How does a small protein grip a surface that is part backbone, part grease and part charge? This site on TnpB, an accessory protein of an IS66 family insertion sequence from Spirochaetales, offers all three. A strand running from Y63 to R69 presents hydrogen-bonding groups alongside the hydrophobic W64 and L66, with acidic and basic residues around the rim. The structures here are computed rather than measured, as is every verdict on whether binding rises, falls or holds.

The target sequence: MFFDYDSYSYYVRPGFTDARKSFRTLSCIVDEEMNLDSRAKAMFIFCNKARNTLKILVWDNGYWVLTKRLEKGSFAWPSNDDEAISITKEDIKRIIQGEDIFRRLPQMARKIIY

The starting binder, a 75-residue miniprotein: GEEVFEFDPDSSFAVFEILLELVADNPEKVRRAREVFESIRKNGGKITMEELQALFEEILANSNIEVIFEFDPSQ

Predicted complex (target, then binder):
């Protein structure tokens, strides 16, 4: 409704991120640890250690953080050593709704497809 | 406060798109969020940060979702 096209890039940070950190700390993680530009036309998604909190960082004339907390269950989250994982707009929609797009991440040692 | 968010009418405001996805399972919240976005567009894309935060809190009432805007004064 607000876009005619998807012009954003979407990235997941594998592993856990302390979601209580300030916006400045999250932008530094993007710039210094993910080797991406935190002020690009992109969204960066993080998950806390307990996997019950999702944070989305986006720049639009300032940093915005959107937070979703689960009352029950946990997000499935990748734990590999990649600095960033590029995902699609459809993937972020599924992640936000609590879907396991990484499919059995605790069982990824079996190389099950996602 | 006095800070005004100015939304370029020809660009996307990604926060609103993500907000719509976060509330997608609640048709009333989706409808309200769309009304808020259109009201901001009709006002030339201008809204104070206090007003915007209050509208987000209204949309997200009784939910497990937050939106936080932070201006970085160290820029």
């Amino acid at each position: 409704m607000f876009f005619d096209y998807d012009s954003y890039s979407y990235y997941v940070r594998p592993g856990f991120t302390d979601a209580r950190k300030s916006f400045r700390t999250l932008s530094c993680i993007v710039d210094e640890e993910m080797n991406l530009d935190s002020r690009a036309k992109a969204m960066f998604i993080f998950c806390n250690k307990a996997r019950n909190t999702l944070k989305i960082l986006v720049w639009d004339n300032g940093y915005w953080v959107l937070t979703k907390r689960l009352e029950k269950g946990s997000f499935a989250w990748p734990s590999n050593d990649d600095e960033a994982i590029s995902i699609t707009k459809e993937d972020i929609k599924r992640i936000i709704q609590g879907e396991d797009i990484f499919r059995r991440l605790p069982q990824m040692a079996r190389k099950i497809i996602y | 406060g006095e800070e005004v968010f100015e939304f370029d009418p020809d660009s996307s405001f990604a926060v609103f798109e993500i907000l719509l996805e976060l509330v997608a399972d609640n048709p009333e919240k989706v409808r309200r969020a769309r009304e808020v976005f259109e009201s901001i567009r009709k006002n030339g894309g201008k809204i104070t940060m206090e007003e915007l935060q209050a509208l987000f809190e209204e949309i997200l009432a009784n939910s497990n979702i937050e939106v936080i805007f932070e201006f970085d004064p160290s820029q």

The binder lays its third strand along that target strand and brings its first and third helices against the hydrophobic side chains. Each round tries one mutation on the running best.

What does reversing a charge on the first helix do? Round 1 tries E17K, where the binder's glutamate rests against the target's F3. The mutation is predicted to impair binding, and the starting design stays. The variant has no reliable placement on the target, so contacts cannot explain the result.

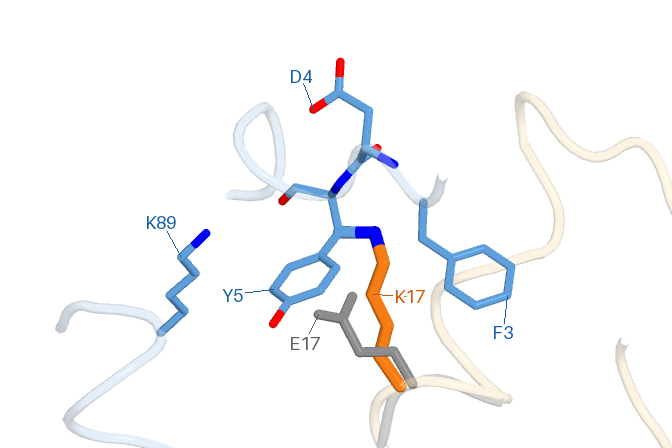
E17K near the target's F3, D4, Y5 and K89, with the old side chain gray, the new one orange and target residues blue. The close-ups each come from a single predicted structure, whose polar contacts are dashed; the discussion ignores those that don't recur across predictions.

How does proline fare at the start of that helix? A14P replaces an alanine lying against the target's Y8. The modelled interaction gets stronger, and this becomes the running best. Proline keeps Y8 and adds the target's D60. Elsewhere, the binder's D72 gains a salt bridge to the target's R39, while its E66 loses one to R69. Proline often suits a helix's first turn, where it may steady the backbone while adding a little packing surface.

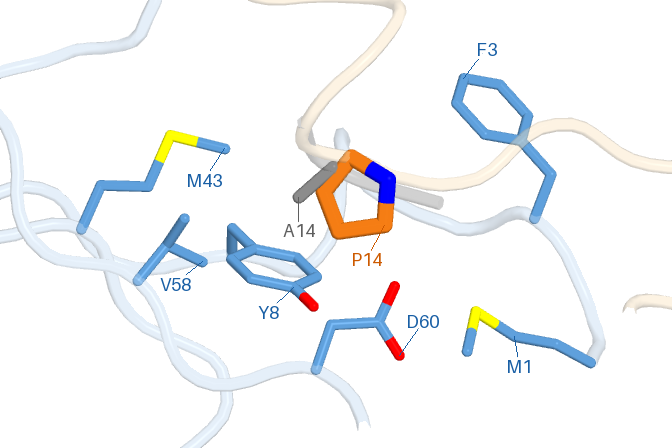
A14P among the target's Y8, M43, V58 and D60.

And a proline just past the third strand? In round 3, E70P removes a glutamate that touches the target's F23 and hydrogen-bonds to the backbones of F23 and Y63. It comes out ahead in the prediction and joins A14P in the running best. The ring sits against the target's G62 and W64, and the binder's I68 now packs against V65. Meanwhile, the binder's F69 leaves the target's N61 and G62, and its E17 leaves F3. A stiffer loop and nonpolar packing plausibly outweigh the lost hydrogen bonds.

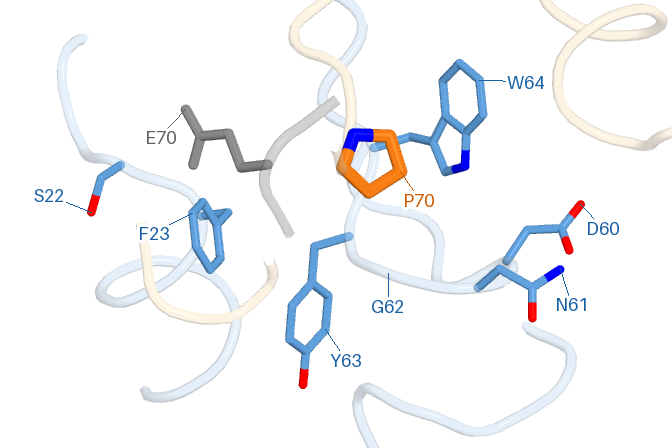
E70P beside the target's F23, G62, Y63 and W64.

What about a long, charged side chain at position 14? P14K replaces the proline resting on the target's Y8. The change is computed to be strongly unfavorable, with no trustworthy binding arrangement. Despite the acidic target residues nearby, lysine may be too long and polar for this spot, and it gives up proline's rigidity.

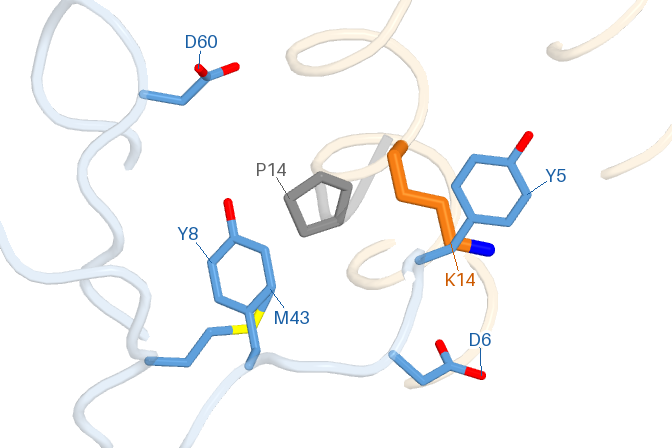
P14K near the target's D6, Y8, M43 and D60.

What happens when an aromatic ring becomes an acid? F69D alters a binder loop residue that packs against the target's W64. The modelled interaction gets much weaker. Aspartate holds no lasting contact, and the binder shifts. Its I68 picks up the target's F23, but its L22 loses L66, and backbone hydrogen bonds from its E21 to Q97 and its N64 to R69 disappear. The phenylalanine probably helps position the whole binder.

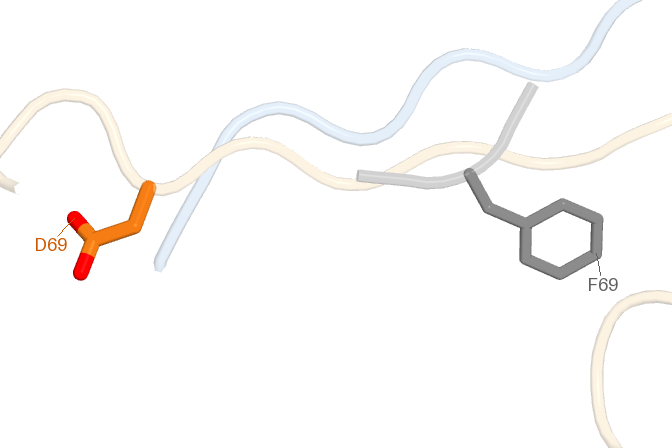
F69D, with the old binder laid onto the new pose and no target residue close enough to draw.

Does the binder's tail matter? Round 6 makes S74N, at a serine that only grazes the target's R24. Predicted binding is essentially unchanged, so the running best stays. Asparagine finds no steady partner, as might be expected of a polar swap near a chain end.

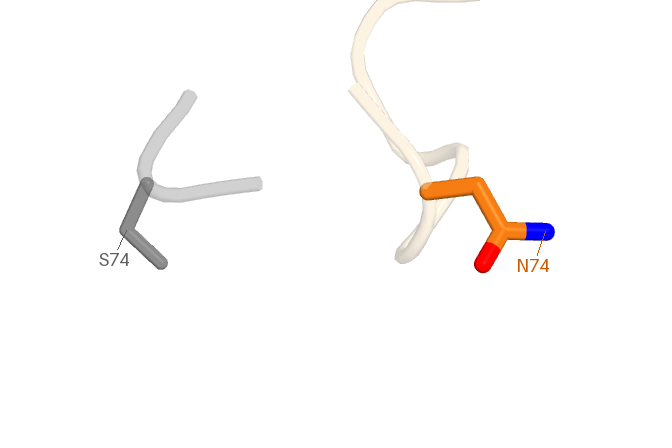
S74N, with the old binder laid onto the new pose and no target residue near enough to show.

What about a charge reversal in the loop before the first helix? D10K changes an aspartate with no persistent target contact. It comes out level in the prediction and is not kept. Lysine brushes the target's F2, and the binder's F13 loses touch with D60. The position seems too peripheral for its charge to count for much.

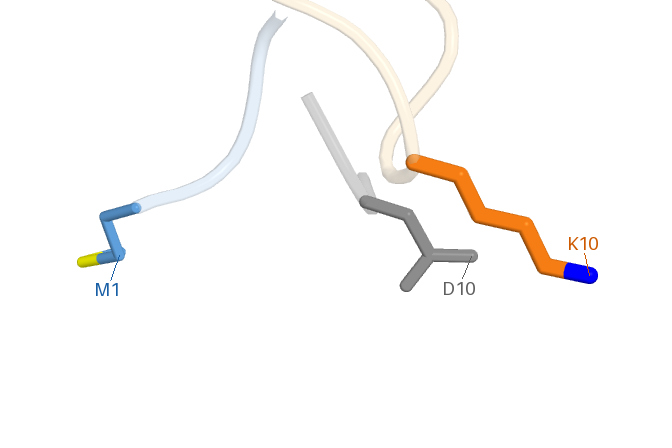
D10K near the target's M1.

Does branching matter in the middle of the helix? I18L swaps an isoleucine that lies against the target's M43 and L66 for its isomer. The modelled interaction holds about steady, and isoleucine stays. Leucine keeps both contacts and adds the target's I56, suggesting that this patch accepts either shape of medium-sized hydrocarbon.

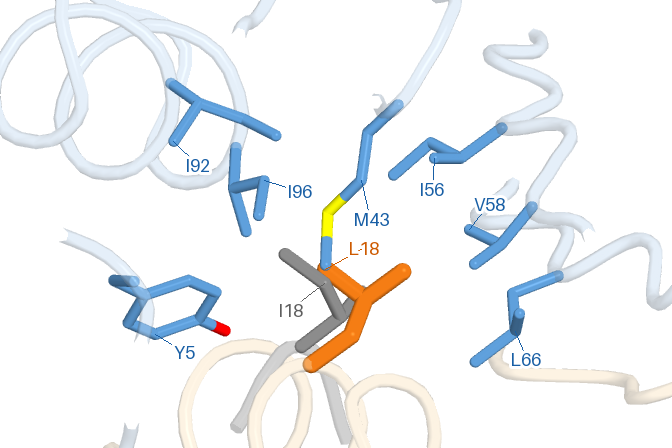
I18L among the target's M43, I56, V58, L66, I92 and I96.

One turn along, what does a shorter side chain do? L22V trims a leucine nestled against the target's L66, K68 and I96. This is predicted to impair binding severely, and the binder no longer settles into a credible position. Valine is still hydrophobic, but it may fall short of those partners, and it is less comfortable in a helix.

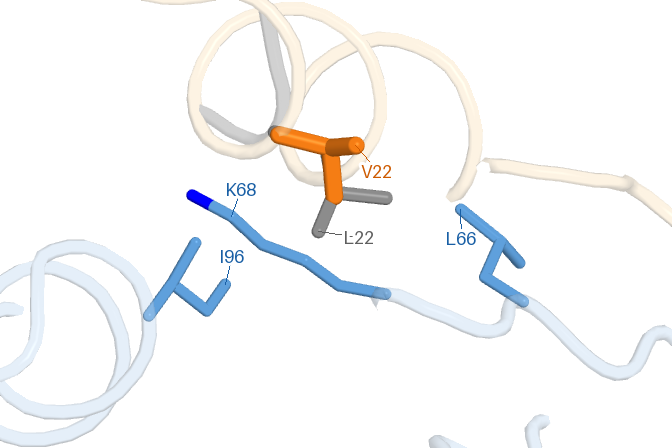
L22V facing the target's L66, K68 and I96.

How does an aromatic side chain do at position 14? In round 10, P14Y replaces the proline against the target's Y8. The variant comes out behind in the prediction. Tyrosine keeps Y8, reaches the target's K41 and makes a backbone hydrogen bond to D60, so the contacts alone don't explain the drop. Taken with alanine and lysine, it suggests that a compact residue fits best here, ideally a rigid one.

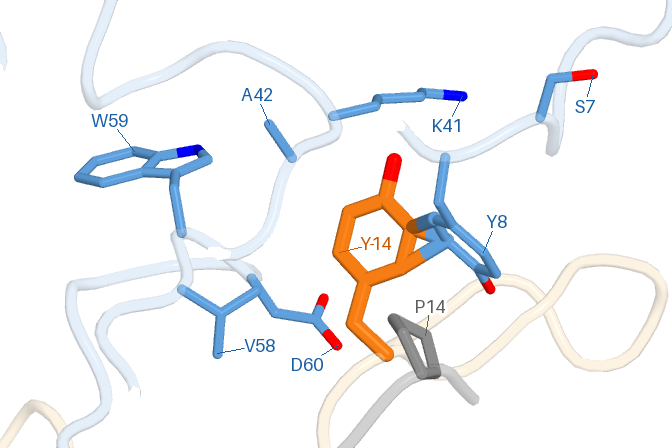
P14Y beside the target's Y8, K41, V58 and D60.

What if position 22 keeps its reach but turns polar? L22Q puts an amide where leucine meets the target's L66, K68 and I96. The modelled interaction weakens sharply, and no dependable complex emerges. Burying an amide among hydrocarbons likely costs hydrogen bonds to water, so length alone does not appear to be enough.

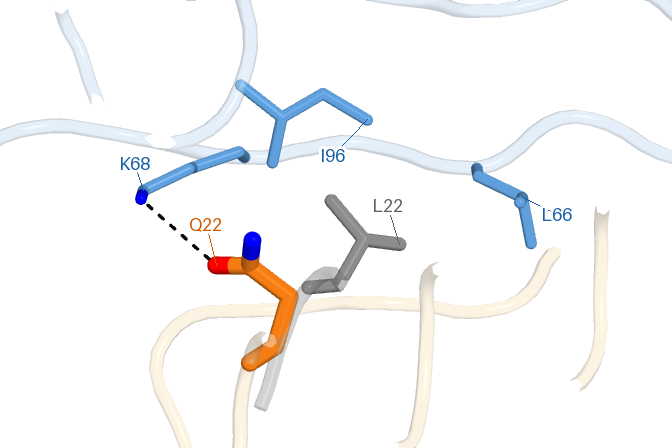
L22Q next to the target's L66, K68 and I96.

How does the third helix respond to a charge? L52K replaces a leucine that presses on the target's W64. The prediction puts it far behind, without a well-defined docking position. Lysine can pair with aromatic rings, but here it probably brings a charge into a sheltered cluster, and may disturb the binder's own core too.

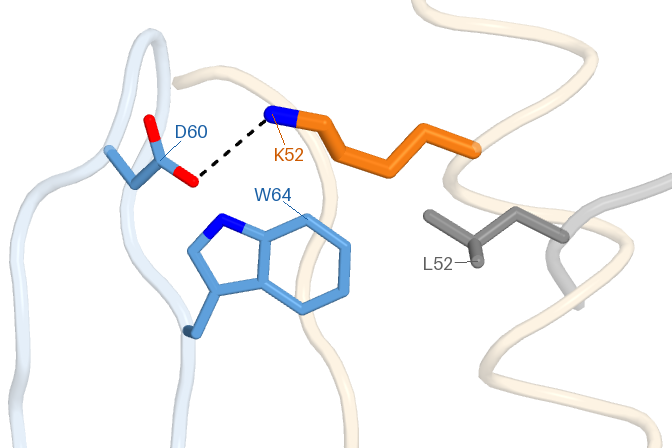
L52K near the target's D60 and W64.

What does more bulk against that tryptophan do? V15Y enlarges a valine on the first helix that also contacts the target's W64. The mutation is computed to be highly unfavorable, leaving the binder's placement uncertain. Several binder side chains already surround W64, and there is probably no room for tyrosine.

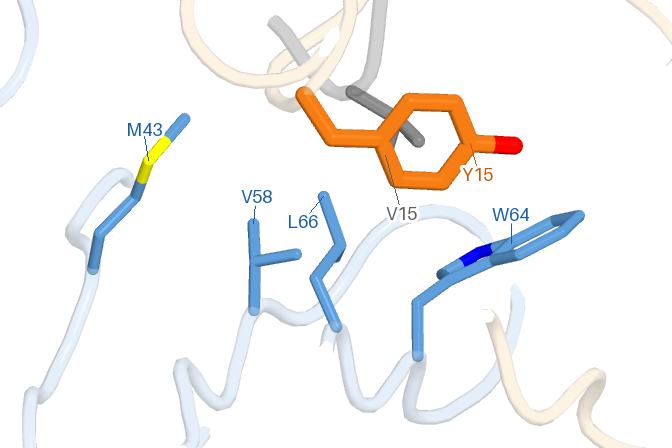
V15Y among the target's M43, V58, W64 and L66.

What about proline within the third strand? Round 14 tries I65P, where isoleucine only skims the target's T67. Predicted binding falls steeply, and no convincing bound arrangement remains. The backbone is the likely reason: the binder's neighboring N64 and E66 hydrogen-bond to the target strand, and proline could bend them out of alignment.

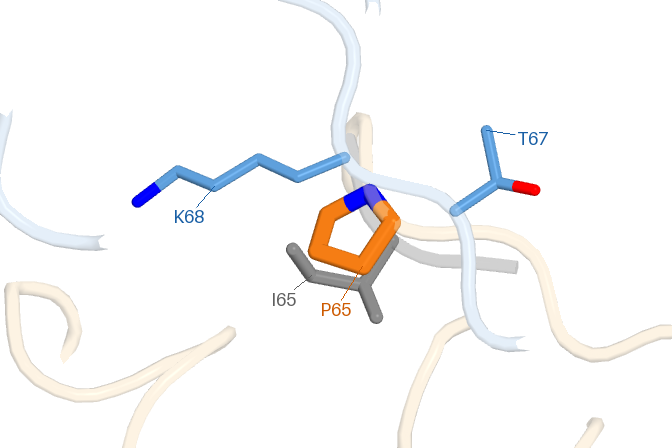
I65P alongside the target's T67 and K68.

How does arginine compare at position 22? L22R again replaces the leucine touching the target's L66, K68 and I96. The modelled interaction gets far weaker, with no secure fit to inspect. Arginine would bring bulk and positive charge next to K68. All three substitutions suggest that this pocket needs both leucine's size and its nonpolar character.

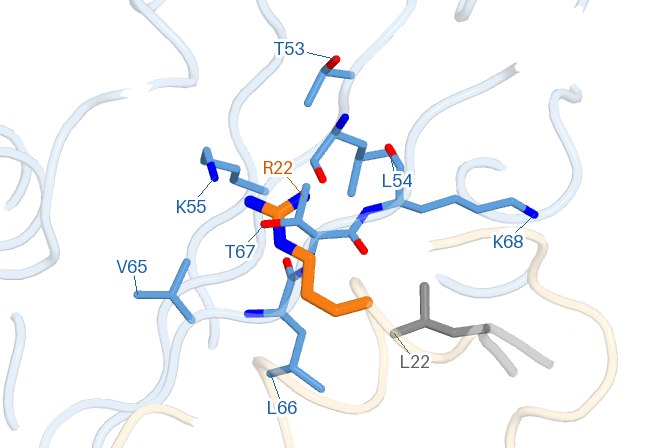
L22R laid onto the earlier design's pose, near the target's L66, T67 and K68.

What does E17K do in a binder carrying A14P+E70P? By round 16, this glutamate has no steady contact with the target. The mutation is predicted to improve binding greatly and becomes part of the running best. Lysine forms a salt bridge with the target's D6. The binder's F7 now packs against W64, and its D8 and S11 hydrogen-bond to D60, while its F13 lets go of both. The same mutation came out behind in round 1, so context matters. The prolines may position the helix for lysine to reach D6, though neither was tried separately with it.

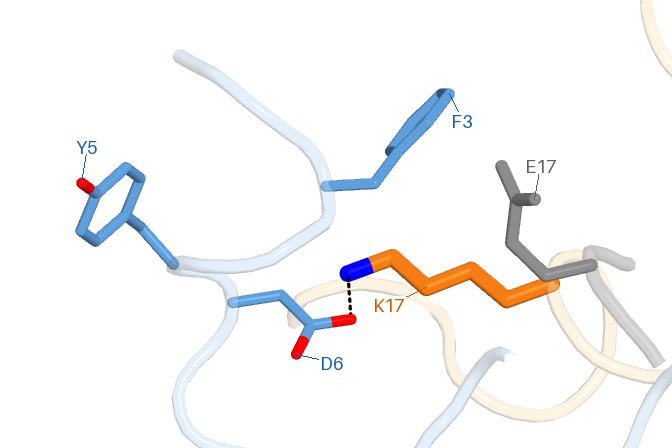
E17K near the target's F3, Y5 and D6.

What does an acid do beside two basic residues? N64D changes a binder asparagine that lies against the target's K68 and R69, hydrogen-bonding to R69's backbone through both its main chain and its side chain. The change is computed to be very unfavorable, and the complex becomes poorly defined. Aspartate cannot donate a side-chain hydrogen bond as asparagine can, which may matter more than any charge attraction.

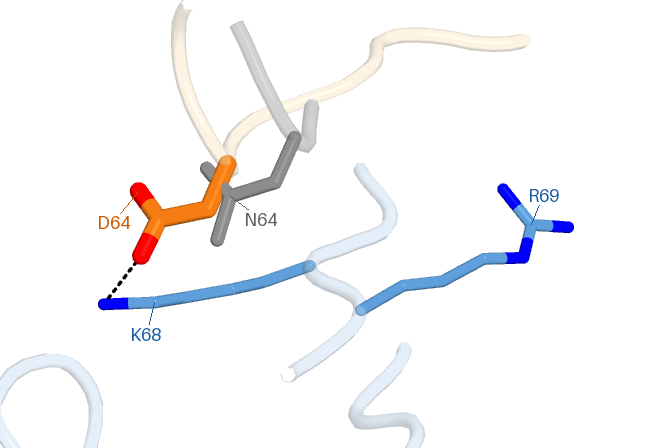
N64D beside the target's K68 and R69.

And a loop away from the interface? G44P replaces a binder glycine with no lasting target contact. It comes out far behind in the prediction, with no reliable docked position. Contacts offer no explanation, but glycine can adopt backbone angles forbidden to proline, so the binder's own fold may suffer.

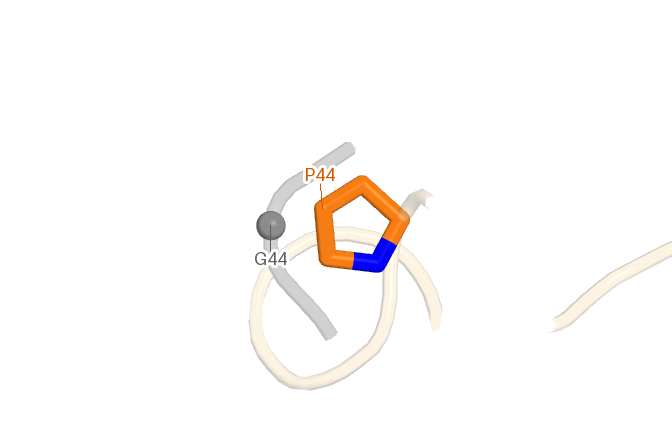
G44P laid onto the earlier design's pose, with no target residue close enough to draw.

The overall best design carries A14P+E17K+E70P. It comes out far ahead of the start in the prediction, with a confidently modelled interface.

Its sequence: GEEVFEFDPDSSFPVFKILLELVADNPEKVRRAREVFESIRKNGGKITMEELQALFEEILANSNIEVIFPFDPSQ

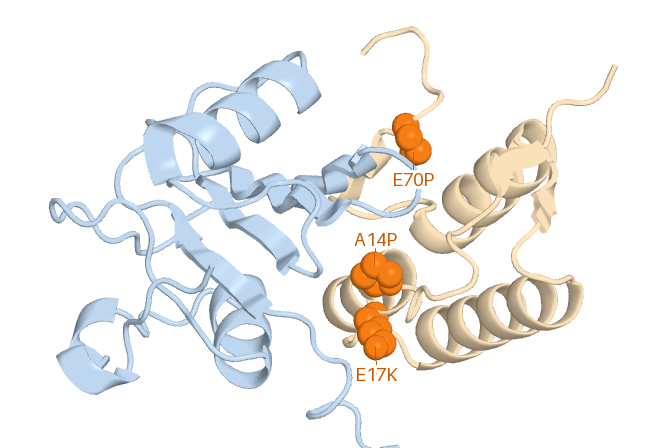
The whole final complex, with the target pale blue, the binder pale orange and the side chains that differ from the start as orange spheres.

For this target, the predictions favor a binder that surrounds W64 with nonpolar side chains, here F5, F7, V15, L52, F56, V67, F69 and P70. The neighboring target patch of M43, L66 and I96 suits isoleucine or leucine at binder position 18 and leucine at 22. They also favor an undistorted strand, with binder positions 64, 66 and 68 pairing with the target's R69, T67 and V65, and asparagine at 64.

At the rim, the favored design has prolines at 14 and 70 and, with those in place, a lysine at 17 that meets the target's D6. Its E21 pairs with the target's K93, though that position was never varied, and positions 10 and 74 appear forgiving. The predictions argue against charges in the W64 cluster, large side chains at 14 or 15, shorter or polar ones at 22, an acid at 64, and proline at 44 or 65.